The target is a tetratricopeptide repeat protein from Reichenbachiella, possibly just one domain of it. The binding site covers two helical stretches and the loop between them, and mixes charged and nonpolar side chains. The binder is a nanobody of 121 residues. Every structure and binding effect described here is a computational prediction, with no measurement behind it.

Target sequence: MEKGSVTKFDKIEDLSIDSADFPDDLVTENLASILEEQENYEKAISMYDKLILKNPEKKTYFASQIEKLKKLI

Starting nanobody: QVQLVESGGGLVQAGGSLRLSCAASGFTDSIYYAHWYRQAPGKEREWVAAINTRSGSTHYADSVKGRFTISRDNAKNTVYLQMNSLKPEDTAVYYCNVLARFGGSPPGDYWGQGTQVTVSS

Predicted complex (target, then binder):
């Protein structure tokens, strides 16, 4: 898979604007943190929601992140 | 006040099927996420399956994919684990775990007491 050399914030937002459904291999804590830093709280919540299912070892932590983010919306 | 009651365990021959139920009562809100775990004698507890009760999204451990199905009935506040093509290695006490609560405080884990599943050859 080859990405274009130019990845602007606007283009990334356009590609993901209508998708809360991330491919399973993109569901990570790091991406959830990035979405939160971008103040994209709905998508960050969606990411943590999937992480609860995929990484149940940390499910309580992820659930607390969802609670925190819901208060910011 | 919150109770989780597992049922449906028992003795079954290899290749057989069982359906486990986890009935939740005493919650003020619906359960949000449910998991099944199992623990065989002398082993650490192992995660088996998970469901988001709102969306219906599911996830499974590799050892059970294609054989087990987690589901829910939100009207009954109950989660199920359909276990097909059972193997002796599936012998364990099966535990229901739910995450409940949103809104201000850390979410809490709730556990049932477990139901024994024994698969004989």
């Amino acid at each position: 898979m080859e990405k274009g050399s130019v990845t602007k914030f606007d283009k990334i937002e356009d590609l993901s604007i209508d998708s809360a459904d991330f491919p399973d291999d993109l569901v990570t804590e790091n991406l959830a943190s990035i979405l939160e830093e971008q103040e994209n709280y709905e998508k960050a919540i969606s990411m943590y929601d999937k992480l609860i299912l995929k990484n149940p070892e940390k499910k309580t932590y992820f659930a607390s992140q969802i609670e925190k983010l819901k208060k910011l919306i | 006040q919150v109770q989780l009651v597992e049922s449906g365990g028992g003795l079954v021959q290899a290749g057989g099927s069982l359906r486990l139920s986890c009935a939740a009562s005493g919650f003020t809100d619906s359960i949000y996420y449910a998991h099944w775990y199992r623990q065989a004698p002398g082993k650490e507890r192992e995660w088996v399956a998970a469901i988001n009760t709102r969306s219906g999204s599911t996830h499974y451990a590799d050892s059970v994919k294609g054989r087990f199905t987690i589901s829910r009935d939100n009207a009954k506040n109950t989660v199920y684990l359909q276990m097909n093509s059972l193997k002796p290695e599936d012998t364990a006490v099966y535990y229901c775990n739910v995450l409940a609560r949103f809104g201000g405080s850390p979410p809490g884990d709730y556990w049932g007491q477990g139901t024994q599943v024994t698969v004989s050859s």

Residues are numbered sequentially along each chain, without antibody numbering conventions. Each step makes substitutions in the nanobody and is compared with the parent sequence, meaning the best design so far.

What happens when L99Y and F102K are made together in CDR3?

Prediction: The effect is negative. In the parent, L99 rests against the target's K59 and F102 against its E67. The variant has no reliable pose, so its contacts are unknown. Tyrosine may be too bulky, or lysine a poor replacement for the ring, but this step cannot separate the two.

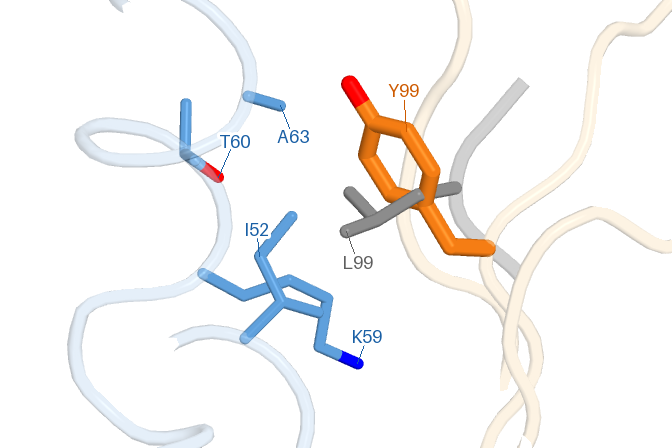
L99Y is shown with target residues I52, K59, T60 and A63, with the old side chain gray, the new one orange and the target's residues blue. Each close-up shows one of several predicted models, with close polar atoms joined by dashes; the text goes by what most predictions agree on, which may be fewer bonds.

How does the design respond to Y33P in CDR1 with L99F in CDR3?

Prediction: The pair has a negative effect. The parent's Y33 hydrogen-bonds to the target's D49 and packs against D49 and I52. Proline has neither the hydroxyl nor the reach for this, while phenylalanine brings a larger group near the target's K59. Either could matter, and the variant cannot be placed with confidence.

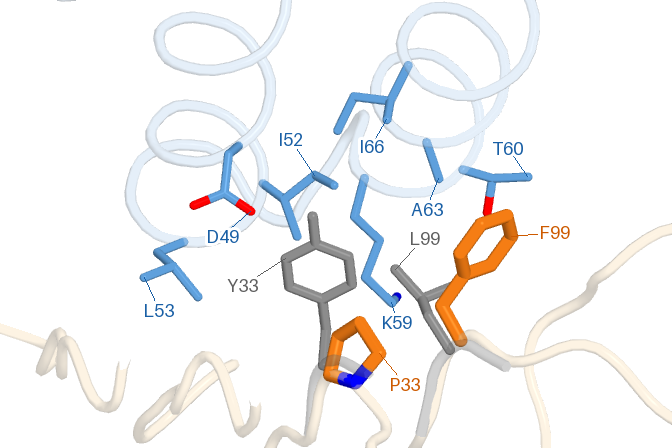
Y33P and L99F are overlaid on the parent's pose near target residues D49, I52, L53 and K59.

What about N52L in CDR2 alongside G104S in CDR3?

Prediction: The result is negative. The nanobody's N52 also hydrogen-bonds to the target's D49, which a leucine side chain cannot do. G104 only grazes the target's E67 and K71, though serine could restrict the loop's shape. Without a dependable pose, both explanations remain tentative.

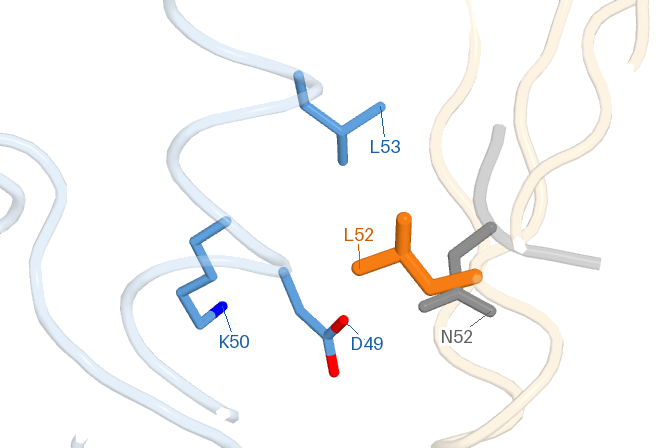
N52L is shown with target residues D49, K50 and L53.

Where does the combination of A50M in CDR2 and R101H in CDR3 lead?

Prediction: Its effect is negative. The parent's small A50 sits against the target's L53, and R101 forms a salt bridge with the target's E67. Methionine may crowd the first contact, and the shorter, mostly neutral histidine is unlikely to reproduce the second. The variant's placement is uncertain, and neither substitution can be singled out.

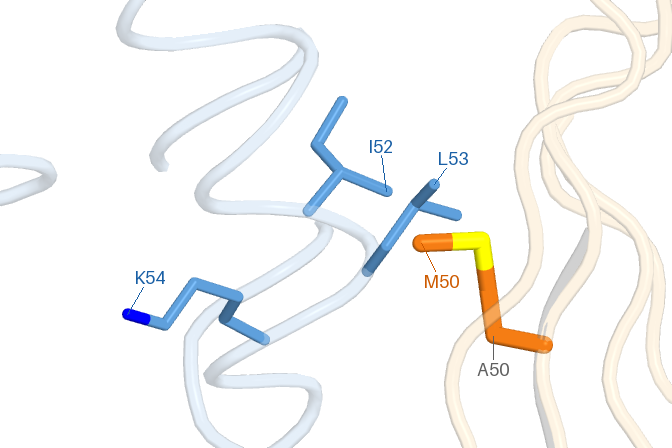
A50M is overlaid on the parent's pose beside target residues I52, L53 and K54.

What does F102Y do on its own in CDR3?

Prediction: The effect is about neutral, and the parent sequence stays. Tyrosine retains the ring that lies against the target's E67 in the parent, which may explain the tolerance. No firm pose emerges, however, so a role for the added hydroxyl cannot be established.

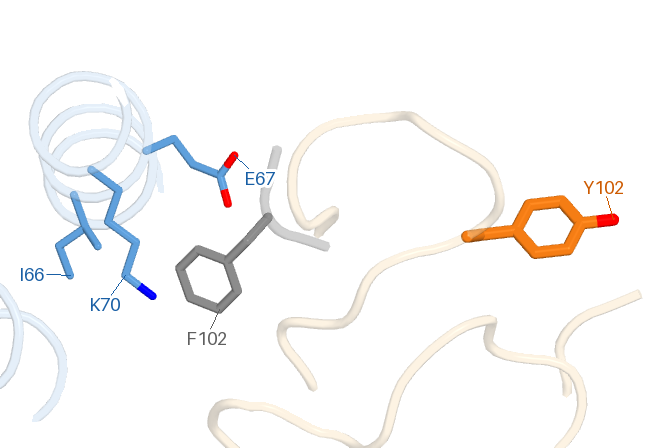
F102Y is overlaid on the parent's pose beside target residues I66, E67 and K70.

And Y33P by itself in CDR1?

Prediction: Alone, this substitution has a negative effect. The new pose is unresolved, but a likely cause is removal of the tyrosine that both bonds to the target's D49 and covers its I52. Proline may also distort the backbone. The earlier result with L99F therefore says little about phenylalanine at position 99.

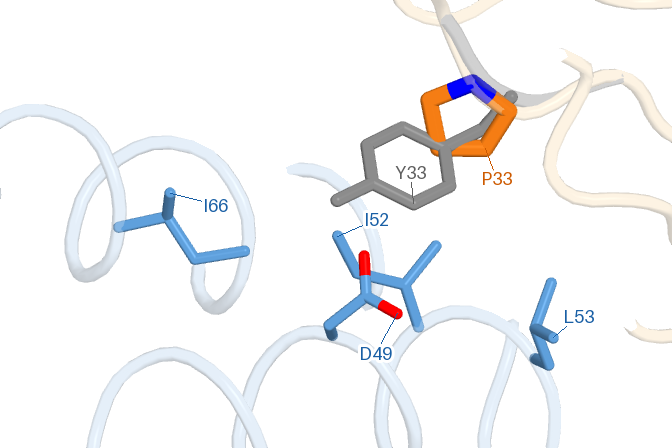
Y33P is overlaid on the parent's pose with target residues D49, I52, L53 and I66.

What comes of N97D at the base of CDR3?

Prediction: There is essentially no net effect, and the substitution is not kept. N97 makes only marginal contact with the target's K59, whereas aspartate forms a salt bridge with it. Meanwhile, the nanobody's P107 loses its packing against the target's A63. The two changes may offset each other, especially as the nanobody's D109 already pairs with K59 in the parent.

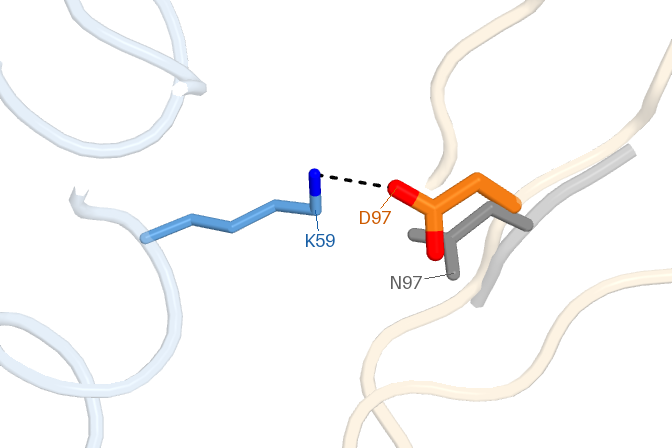
N97D is shown with the target's K59.

How do H35E in CDR1 and F102L in CDR3 fare together?

Prediction: They have a negative effect, with no trustworthy pose. H35 lies against the target's I52, P56 and K59. Glutamate might pair with the lysine, but burying a charge beside isoleucine and proline could be costly. F102L also removes the ring next to the target's E67, so the cause remains open.

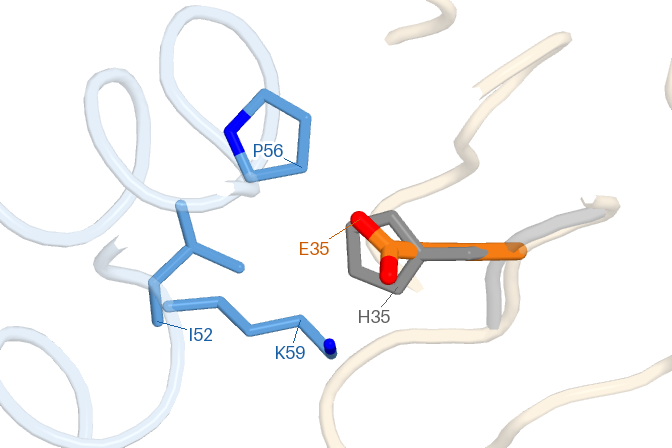
H35E is overlaid on the parent's pose among target residues I52, P56 and K59.

What follows from Y33V in CDR1 combined with I51F in CDR2?

Prediction: The effect is negative. Valine, like proline, cannot supply the tyrosine's hydrogen bond to the target's D49. The nanobody's I51 scarcely meets the target's L53, but a larger ring there could disturb CDR2. The outcome fits a need for Y33 without proving it, and the binding geometry is undetermined.

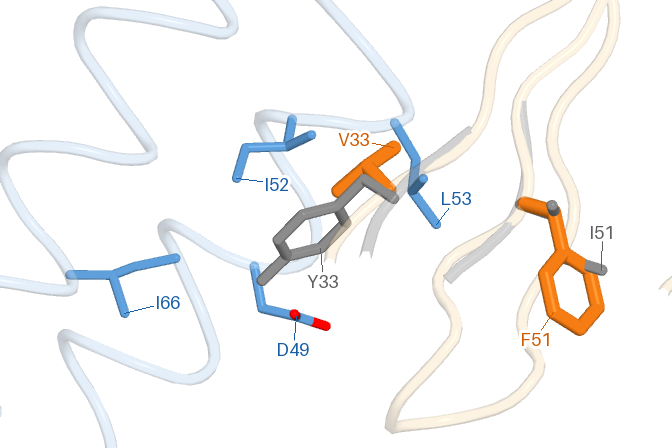
Y33V and I51F are overlaid on the parent's pose near target residues D49, I52, L53 and I66.

What if N52G in CDR2 is paired with F102I in CDR3?

Prediction: This gives a negative effect. Glycine removes the amide that bonds to the target's D49, and isoleucine replaces the flat ring at the target's E67 with a branched chain. No convincing pose is found. Both replacements of the nanobody's N52 thus accompany a setback, although neither is tested alone.

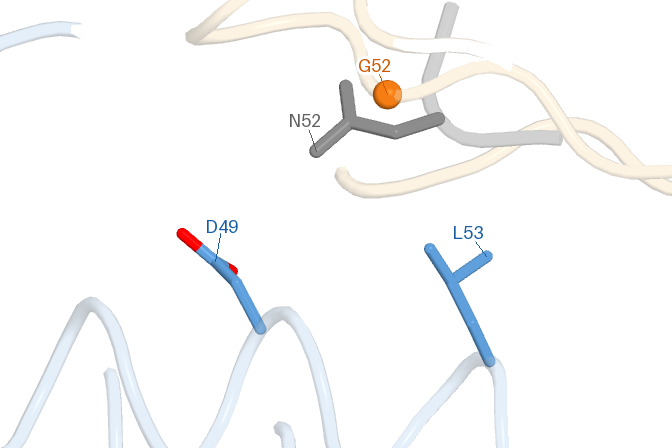
N52G is shown with target residues D49 and L53.

How does CDR3 take L99I together with S105V?

Prediction: The effect comes out negative. Isoleucine is the same size as the leucine resting on the target's K59, but branches closer to the backbone. Valine adds a similar branch where S105 just brushes the target's E67. Either might strain the loop, though the modelled pose is too uncertain to tell.

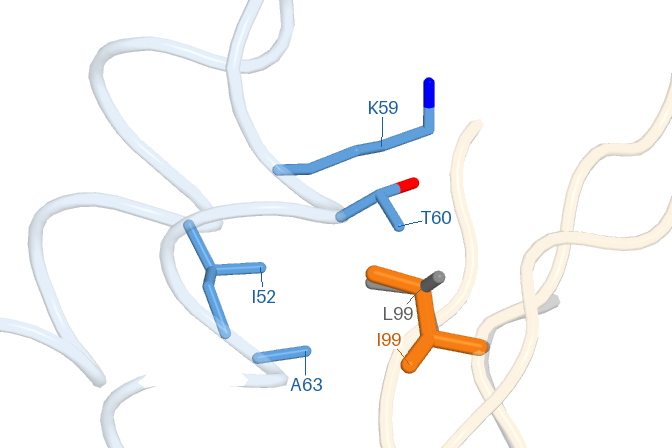
L99I is shown with target residues I52, K59, T60 and A63.

What is the effect of H59W alone in CDR2?

Prediction: It is negative. The nanobody's H59 packs against the target's L53 and K54. Tryptophan offers more nonpolar surface, but its double ring may not fit where histidine does. This is an inference from the parent, since the variant settles into no clear pose.

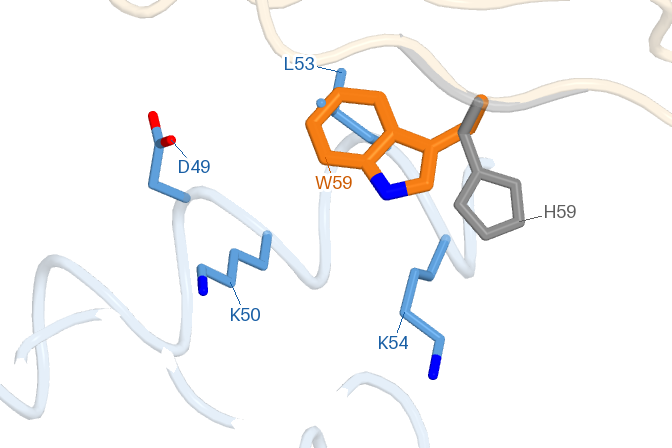
H59W is overlaid on the parent's pose beside target residues D49, K50, L53 and K54.

What happens with L99Q and R101N, both in CDR3?

Prediction: Together their effect is negative. Glutamine puts a polar group where leucine packs against the target's K59, and asparagine cannot form the arginine's salt bridge with the target's E67. With two changes and an unreliable pose, their separate contributions are unknown.

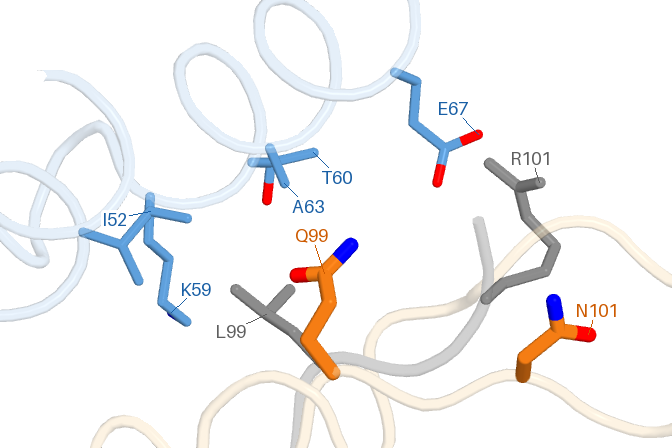
L99Q and R101N are overlaid on the parent's pose with target residues I52, K59, T60, A63 and E67.

What does R101L do by itself in CDR3?

Prediction: The effect is positive, and this variant becomes the parent sequence. The salt bridge with the target's E67 gives way to leucine packing against A63 and E67. The design improves even though the nanobody's H35 loses contact with the target's P56, and its D109 loses the salt bridge to K59.

Nonpolar coverage of this helix face appears to be worth more than the charge pair, which must compete with water. The more polar histidine and asparagine tried earlier would provide less of that coverage, though both came with other substitutions.

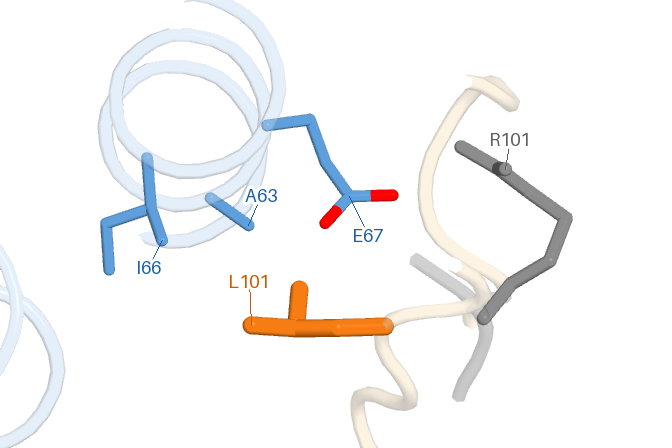
R101L is shown with target residues A63, I66 and E67.

With L101 in place, what do D29S in CDR1 and S105G in CDR3 do?

Prediction: Their joint effect is positive, and both are carried forward. Position 29 has no stable contact with the target before or after. Position 105 stays at the fringe, lightly touching the target's E67 and now also K71. These contacts do not explain the gain. Removing a negative charge or freeing the CDR3 backbone might contribute.

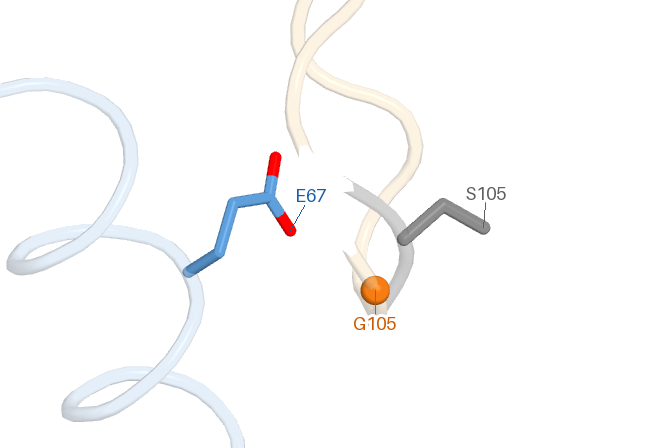
S105G is shown with the target's E67.

How does this parent respond to Y32K and H35V, both in CDR1?

Prediction: The effect is strongly positive, and both substitutions are kept. Neither residue at position 32 holds a steady contact with the target. At position 35, histidine packs against the target's I52 and K59, while valine packs against P56 and K59. Elsewhere, the nanobody's H59 gains a hydrogen bond to the backbone of the target's L53, and N97 gains one to the target's K59.

A compact nonpolar side chain may let the target's loop sit more snugly than histidine or glutamate would. Still, H35V is never tested alone, so the gain belongs to the pair.

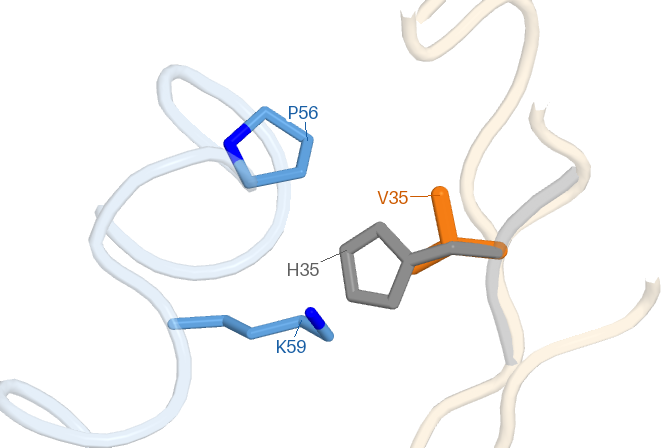
H35V is shown with target residues P56 and K59, with the old binder overlaid on the new pose.

The best design overall carries D29S, Y32K, H35V, R101L and S105G. It is predicted to be far better than the starting nanobody, and its interface is modelled with confidence.

Final nanobody: QVQLVESGGGLVQAGGSLRLSCAASGFTSSIKYAVWYRQAPGKEREWVAAINTRSGSTHYADSVKGRFTISRDNAKNTVYLQMNSLKPEDTAVYYCNVLALFGGGPPGDYWGQGTQVTVSS

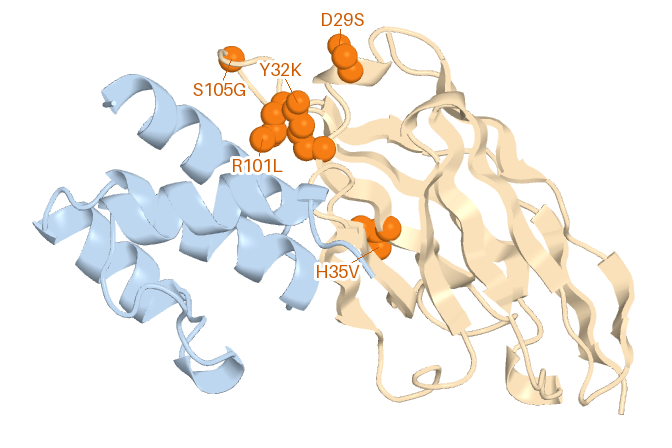
The final complex is shown with the target pale blue, the binder pale orange and the side chains that differ from the start as orange spheres.

Along the target's helix bearing D49, I52 and L53, the predictions favor hydrogen-bond donors surrounded by close packing. The nanobody's Y33 and N52 both bond to D49, with Y33 also covering the target's I52. The nanobody's A50 and modestly sized H59 fit against L53.

Around the target's P56 and K59, they favor nonpolar contact supported by neutral polar groups. The nanobody's V35 and framework W47 pack against P56, and L99 packs against the target's I52, K59 and A63. Framework Y37 and CDR3 N97 hydrogen-bond to the lysine, where an extra salt bridge brings no predicted benefit.

On the target's next helix, the favored arrangement has the nanobody's L101 covering A63 and E67, P107 against A63 and S64, and D109 bonding to T60. The backbone of F102, G103 and G104 supplies hydrogen bonds to the target's E67, and tyrosine appears tolerable at nanobody position 102.

The predictions argue most directly against proline at nanobody position 33 and tryptophan at 59. Replacing N52 or L99, enlarging A50, placing a charge at 35 or removing the ring at 102 also looks unfavorable, though that evidence comes only from paired substitutions. Overall, they favor well-fitted packing and hydrogen bonds over matching every target charge with its opposite.